A nanobody against bacterial glycinamide ribonucleotide synthetase

A lone tyrosine stands on a helix in this site, with acidic residues to one side and a largely hydrophobic patch to the other. The target is glycinamide ribonucleotide synthetase, a bacterial enzyme of purine biosynthesis, and the binder is a nanobody of 121 residues. Every structure and binding effect described here is computed rather than measured.

Target sequence, possibly a single domain of the enzyme: MKFKDNYCVGVVMASGGYPGRYEKGLPVEGLMKAQTEGRLVFHAGTETKDGKVVTSGGRVLTVCALADNLQDAIASAYEGVEKISFDNAHFRKDIAARASRRKFKLSRQV

Starting nanobody: QVQLVESGGGLVQPGGSLRLSCAASGITFTPLFMGWYRQAPGKQRELVARSRHDGRLKYADSVKGRFTISRDNDKSTVYLQMNSLKPEDTAVYYCNIRLVNLRSLEVSDSWGQGTQVTVSS

Predicted starting complex, target first:
Amino acid sequence: MKFKDNYCVGVVMASGGYPGRYEKGLPVEGLMKAQTEGRLVFHAGTETKDGKVVTSGGRVLTVCALADNLQDAIASAYEGVEKISFDNAHFRKDIAARASRRKFKLSRQV
Amino acid sequence: QVQLVESGGGLVQPGGSLRLSCAASGITFTPLFMGWYRQAPGKQRELVARSRHDGRLKYADSVKGRFTISRDNDKSTVYLQMNSLKPEDTAVYYCNIRLVNLRSLEVSDSWGQGTQVTVSS
Repeated sequence: MKFKDNYCVGVVMASGGYPGRYEKGLPVEGLMKAQTEGRLVFHAGTETKDGKVVTSGGRVLTVCALADNLQDAIASAYEGVEKISFDNAHFRKDIAARASRRKFKLSRQV
Repeated sequence: QVQLVESGGGLVQPGGSLRLSCAASGITFTPLFMGWYRQAPGKQRELVARSRHDGRLKYADSVKGRFTISRDNDKSTVYLQMNSLKPEDTAVYYCNIRLVNLRSLEVSDSWGQGTQVTVSS
């Protein structure tokens, strides 16, 4: 039985001007489109206002991608970032990559 | 240091064609994306065409079927064949390479100086 190797890569999207002064309350679009092809979006500085997701902090969200190799995970994460928009969005170039070399041993509730 | 040199821009009539070239040198890390962006006066820079490291391609909707991106890996050159040009394609076209350092996990962008494409009736 062989285990699957996985890499997990996260790219943080931040408010323009952070850690300095930045605007809040900016509408965030494209969250559903970004959460495809094994990507997840983790919210940090967002809130719901009048039924819409808006920015509420300097670090807004993280787009995470999984893939069998690191280069594919990084590429997928940035493809997810491209689907998300808010005014003056800034994404960090320092990638928070996590690699799992642990093979999954019989589907333990994946 | 990565250097990108664009060529092939110019003035062309509607319906005409141009082929842009981007010669890259000084690449020391793994290319993640290689492609073309454009910026018209008063507009934001937008993606035109991009090649992912695994060969997947992406085109802006406005250029699908008219523009083709290709690579010559032996010459470290990326091309943009632009056919059926329209006045709306008038812009400065920029070559972009996004590199990743797989050891440090840092990503960097390199941009060319830009080449003007003008489509006038």

Residues are numbered sequentially along each chain, without an antibody scheme. At the start, the binder's CDR1 and CDR2 loops face the target helix that carries Q71, D72, A75, E79, E82 and the tyrosine, Y78. CDR3 reaches target L70, Y78, F91 and A97, and pairs its backbone with that of target K93 and I95. Each design mutates the nanobody that is the running best at that point.

1. H53->F in CDR2 comes with V107->T in CDR3. H53 rests against target Q71 and hydrogen-bonds to D72, while V107 touches target Y78 and pairs backbones with K93. For this variant, predicted binding deteriorates, and the starting design stays. No reliable pose emerges. Phenylalanine cannot make histidine's hydrogen bond and threonine is more polar than valine, so either mutation could be responsible.

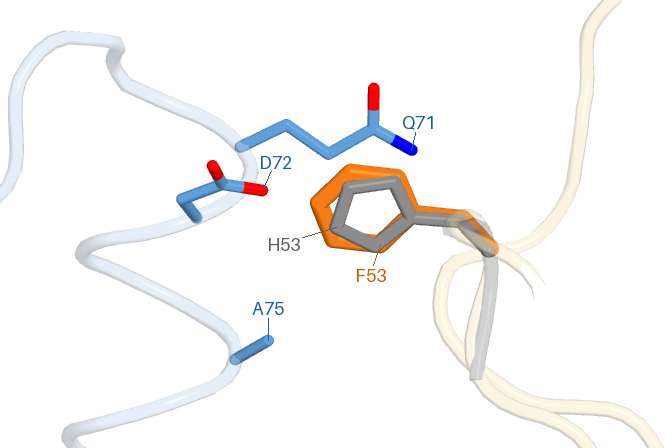
H53->F overlaid on the earlier pose near target Q71, D72 and A75, with the old side chain gray, the new one orange and target residues blue. Here and below, any dashes link polar atoms that lie close in one sampled model; the text counts only contacts that most of the models share.

2. This design combines L32->F, R52->E and L102->I, one in each CDR. L32 lies against target Q71, I74 and A75, R52 forms salt bridges with target D72 and E79, and L102 touches target L70. The computed verdict is detrimental, and all three are dropped. The pose is uncertain, but a glutamate between two target acids would plausibly be repelled.

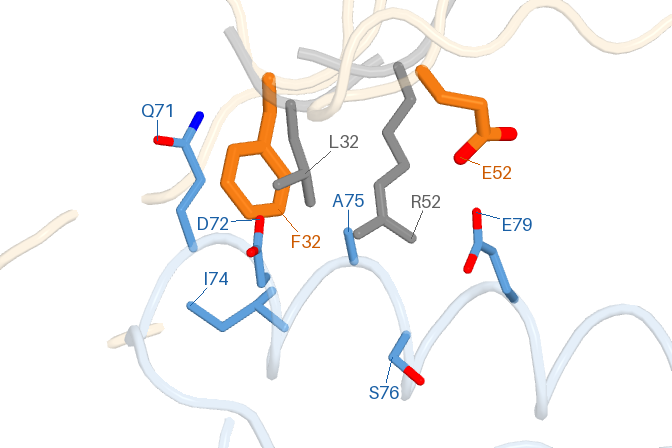
L32->F and R52->E overlaid on the earlier pose, with target Q71, D72, I74, A75, S76 and E79.

3. R50->N, R52->K and D54->Y all fall in CDR2. R50 pairs with target E82, R52 bridges target D72 and E79, and D54 sits near the like charge of D72. As for this trio, the binder ends up binding worse in the prediction, and none is kept. No dependable pose is found. Lost arginine salt bridges may outweigh any relief from removing the aspartate.

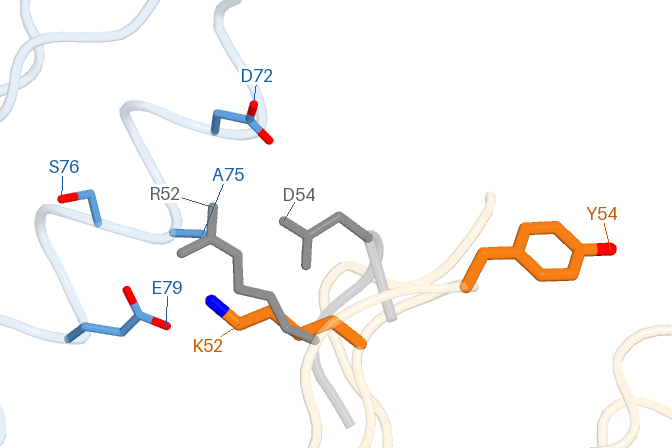
R52->K and D54->Y overlaid on the earlier pose, with target D72, A75, S76 and E79.

4. R52->F alone replaces the arginine that lies over target A75 and links D72 with E79. If we introduce it, we can expect looser binding, so the arginine stays. The variant cannot be placed with confidence. An aromatic ring offers bulk without charge, which suggests that covering target A75 is not enough at this position.

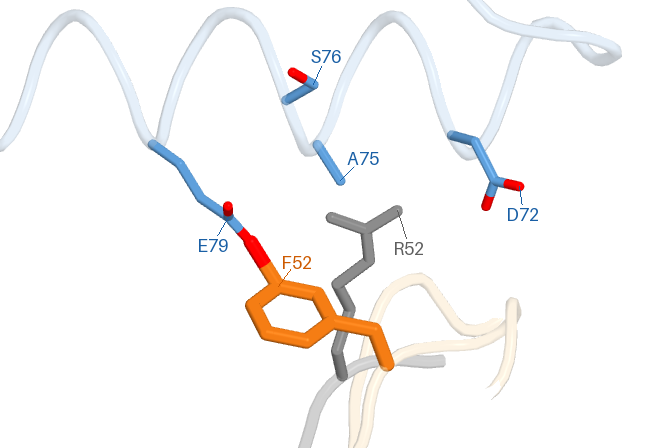
R52->F with target D72, A75, S76 and E79.

5. R98->K changes a CDR3 residue that leans on target F91. After this mutation, the binder is predicted to hold the target more tightly than the running best does, and the design takes its place. K98 lies against target Y78 instead. Lysine keeps the positive charge, and its slimmer tip may settle more easily beside the tyrosine in this setting.

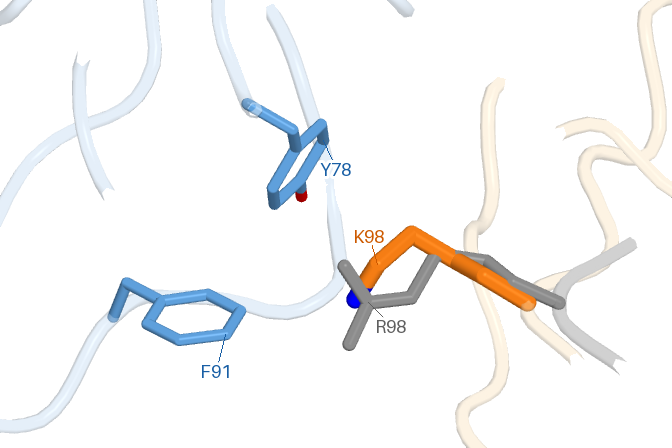
R98->K with target Y78 and F91.

6. F33->L, R52->S and S104->V come together. F33 in CDR1 covers target A75 and E79, R52 bridges the target's D72 and E79, and S104 in CDR3 has no lasting contact. Under these mutations, computed affinity moves sharply downward, and the design is discarded. Its pose is unresolved. Shrinking both residues that cover target A75 probably weakens the grip on the helix, though the individual effects cannot be separated.

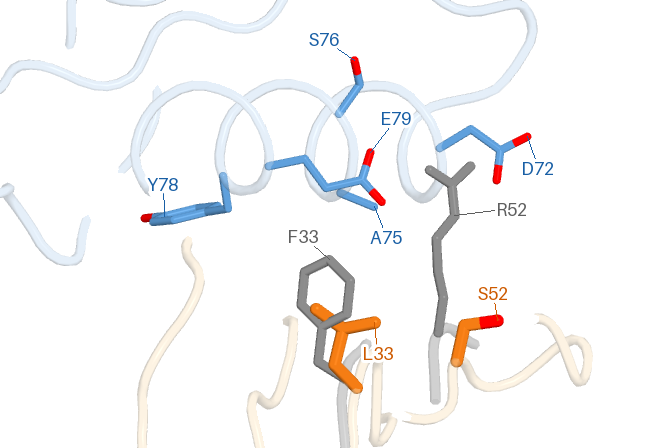
R52->S and F33->L overlaid on the earlier pose, with target D72, A75, S76, Y78 and E79.

7. F33->M is paired with L105->H. F33 sits on target A75 and E79, while L105 in CDR3 contacts target L70 and A97 and shares a backbone hydrogen bond with I95. For this variant, binding is expected to deteriorate, and neither mutation is retained. There is no trustworthy pose to inspect. Polar histidine may suit the hydrophobic patch poorly, or the helix may need the ring of binder F33.

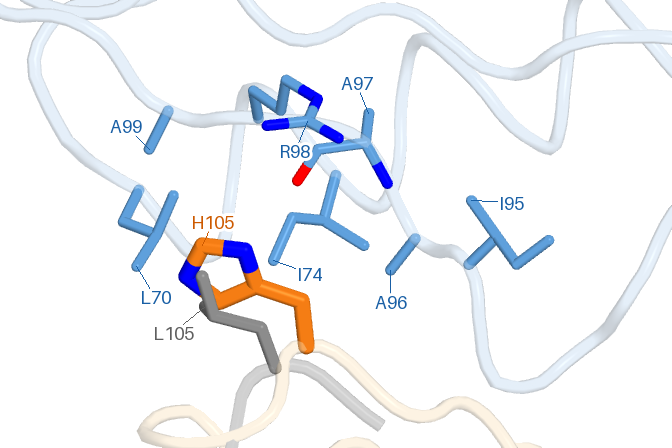
L105->H with target L70, I74, I95, A96, R98 and A99.

8. K98->T replaces the lysine resting on target Y78. The mutation is predicted to be detrimental, so K98 remains. No clear binding geometry results. Threonine is short, branched and neutral, and may lack the reach or charge that lysine and arginine both supply.

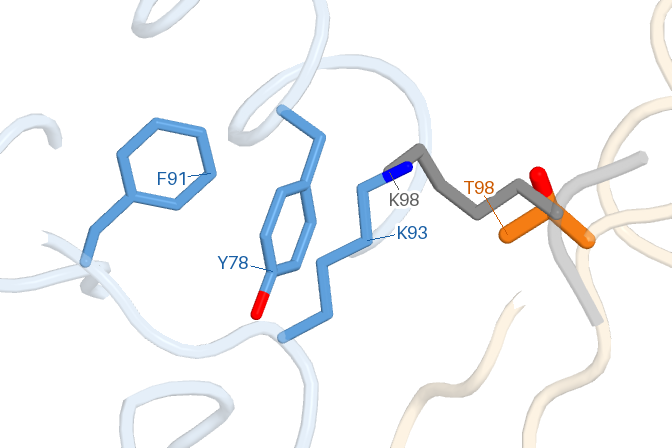
K98->T with target Y78, F91 and K93.

9. P31->V in CDR1 accompanies V107->M. In the running best, P31 has no steady partner, while V107 touches target Y78 and I95 and pairs backbones with K93. As for this pair, the modelled binder ends up binding better and becomes the running best. The V31 backbone hydrogen-bonds to target Q71, and M107 keeps valine's partners. Target Q71 also gains a contact with binder T30 and a hydrogen bond with H53, while losing touch with L32. Removing proline may let CDR1 resettle, and methionine may fill its space better.

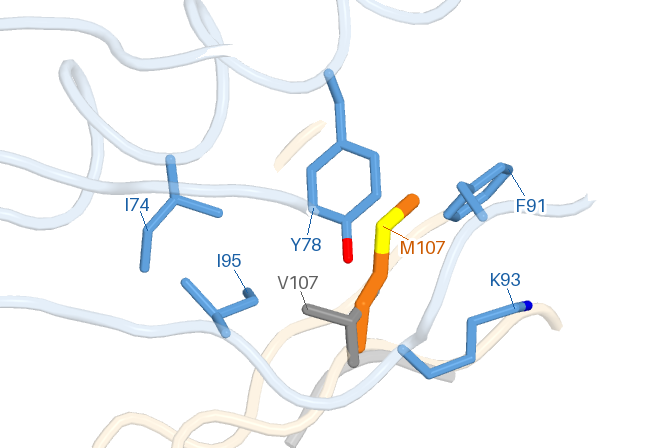
V107->M with target I74, Y78, F91, K93 and I95.

10. L102->I, now alone, alters the CDR3 leucine that meets target L70. If we introduce it, the prediction is looser binding, and leucine is kept. I102 still touches target L70, so the contacts do not explain the loss. Branching closer to the backbone may suit the loop less well.

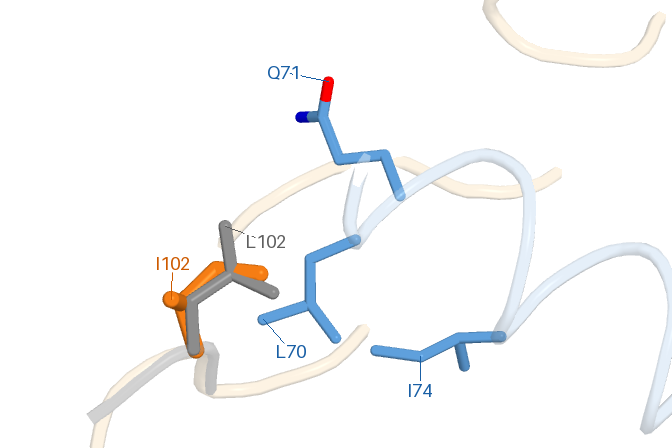
L102->I with target L70, Q71 and I74.

11. R52->K, also alone now, changes the residue that spans target D72 and E79 across A75. After this mutation, the binder is expected to hold on far more loosely than the running best does, and R52 stays. K52 retains the salt bridge to target E79 but loses D72 and A75. Positive charge alone seems insufficient: arginine's broad guanidinium group can engage both acids, whereas lysine's amine reaches only one here.

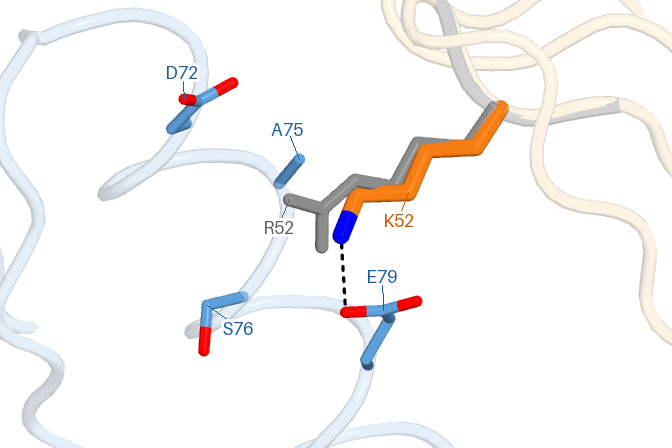
R52->K with target D72, A75, S76 and E79.

12. This design joins T30->E, K98->R and D109->E. T30 in CDR1 rests on target Q71. In CDR3, K98 now only grazes target E82, and D109 forms a salt bridge with target K93. Under the three mutations, predicted affinity moves upward, and all are carried forward. The new contacts are faint: E30 brushes target Q71, R98 target Y78 and F91, and E109 target K93. Elsewhere, binder H53 settles against target D72 and loses its hydrogen bond to Q71, while binder M107 reaches target F91. The benefit may lie in these indirect shifts, and no single mutation can claim it.

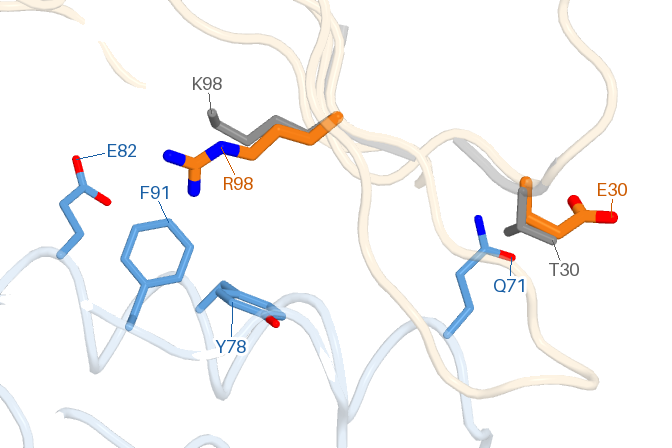
K98->R and T30->E with target Q71, Y78, E82 and F91.

13. E106->I replaces a CDR3 glutamate that only skims target K93 and I95. For this variant, modelled binding improves, making it the running best. I106 lies against target D94. The mutation probably helps by removing a negative charge near that aspartate. A beta-branched residue may also favor the extended backbone with which its two neighbors bond to the target.

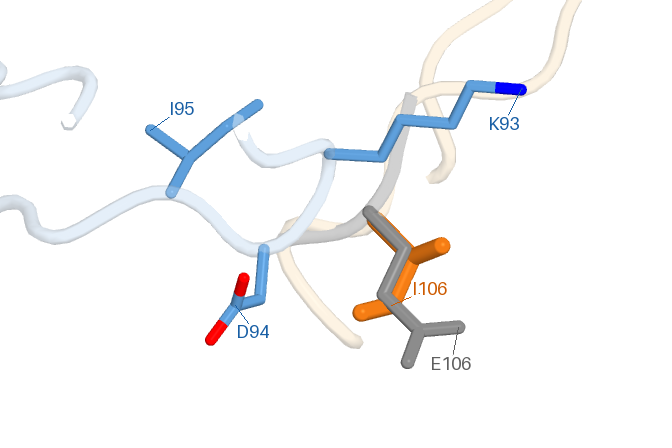
E106->I with target K93, D94 and I95.

14. L32->E changes the CDR1 leucine seated on target I74 and A75. The computed verdict is strongly detrimental, and the leucine is retained. No convincing pose is obtained. The likely cost is that of stripping water from a carboxylate to set it against nonpolar side chains, on a helix already rich in acids.

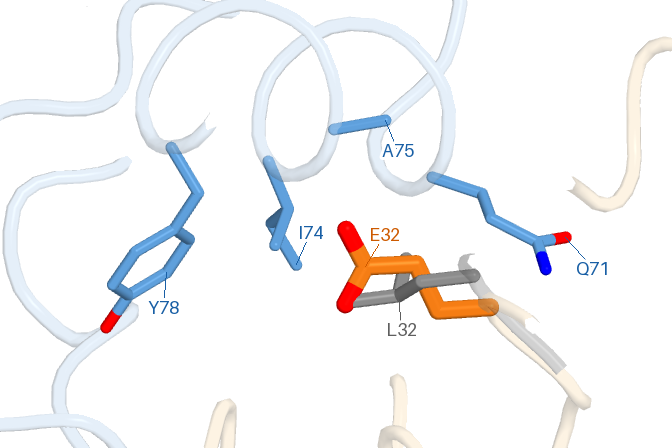
L32->E with target Q71, I74, A75 and Y78.

15. E30->Y alters a CDR1 residue in glancing contact with target Q71. As for this mutation, the binder is predicted to end up binding far worse, so E30 stays. Y30 presses on target Q71 and binder L102 now touches it too, but the hydrogen bond between Q71 and the binder's V31 backbone disappears. The added packing seems a poor exchange for that bond.

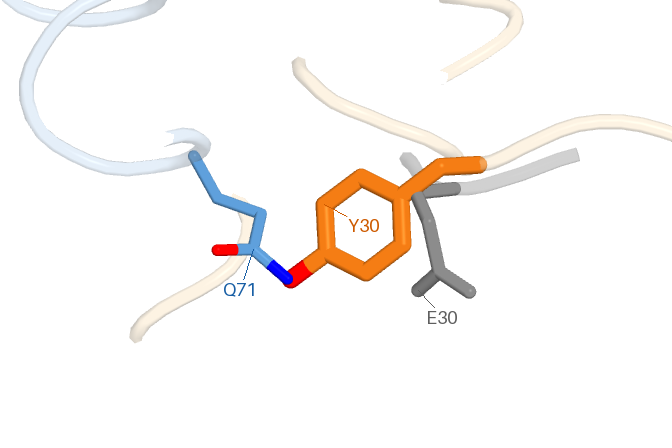
E30->Y with target Q71.

16. R52->N returns to the arginine that covers target A75 and pairs with D72 and E79. If we introduce it, we can expect much looser binding, and the running best stands. N52 makes only a hydrogen bond to target E79. A short, neutral amide apparently cannot replace salt bridges to both acids.

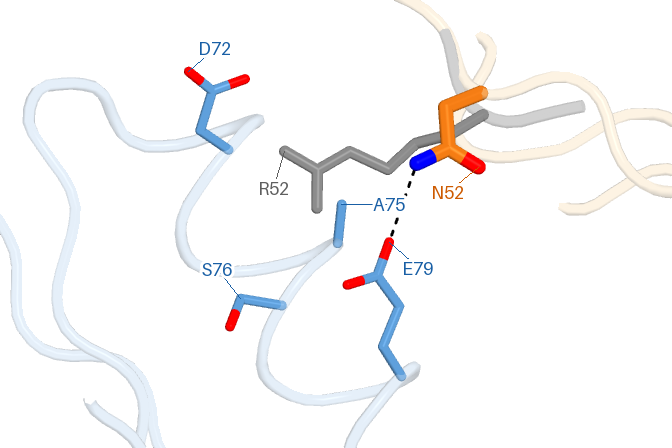
R52->N with target D72, A75, S76 and E79.

17. M107->V restores the starting residue where methionine now contacts target Y78, F91 and K93 and bonds to the K93 backbone. After this mutation, the modelled binder holds on far more loosely than the running best does, so methionine is kept. V107 preserves the backbone bond and the contact with target Y78 but no longer packs against F91 or K93, and binder V100 loses target I74. Methionine's reach probably matters, which suggests that it also contributes to the gain in design 9.

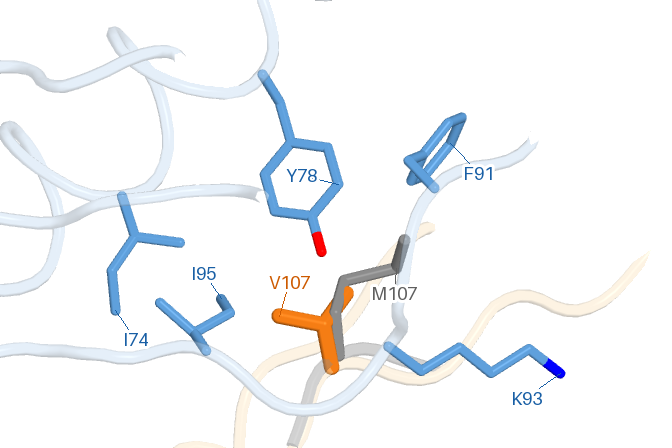
M107->V with target I74, Y78, F91, K93 and I95.

The overall best is design 13, which is predicted to bind far better than the start and has a confidently modelled interface. It carries T30->E, P31->V, E106->I, V107->M and D109->E, with position 98 back at arginine.

Final nanobody: QVQLVESGGGLVQPGGSLRLSCAASGITFEVLFMGWYRQAPGKQRELVARSRHDGRLKYADSVKGRFTISRDNDKSTVYLQMNSLKPEDTAVYYCNIRLVNLRSLIMSESWGQGTQVTVSS

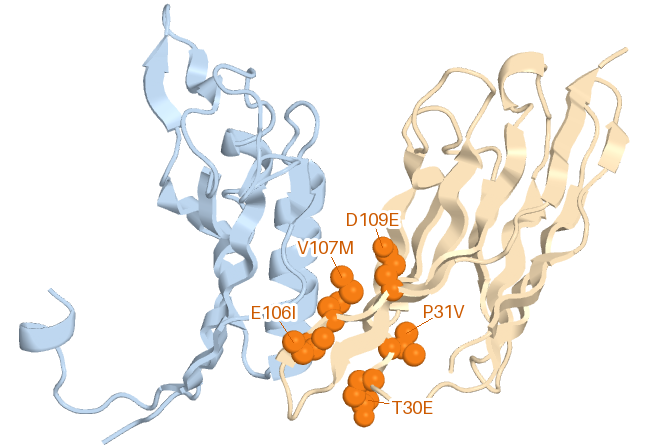
The whole final complex, with the target pale blue, the binder pale orange and the side chains that differ from the start as orange spheres.

On the acidic part of the helix, the predictions favor arginine at binder position 52, spanning target D72 and E79. Phenylalanine, lysine and asparagine each fall short there. Binder R50 adds salt bridges to target E79 and E82, H53 hydrogen-bonds to target D72, and F33 covers target A75, although these three are only mutated alongside others. In CDR1, the predictions favor hydrophobic L32 over target I74 and A75, and a backbone at position 31 that can bond to target Q71.

In CDR3, they favor leucines at 102 and 105 against target L70, isoleucine over glutamate at 106, and a long, flexible methionine at 107 that reaches target Y78 and F91, with the backbone paired to target K93 and I95. Position 98 appears to prefer a long basic side chain. The changes to avoid, by these predictions, are any loss of R52, an acid at 32, tyrosine at 30, and beta-branched replacements at 98, 102 or 107.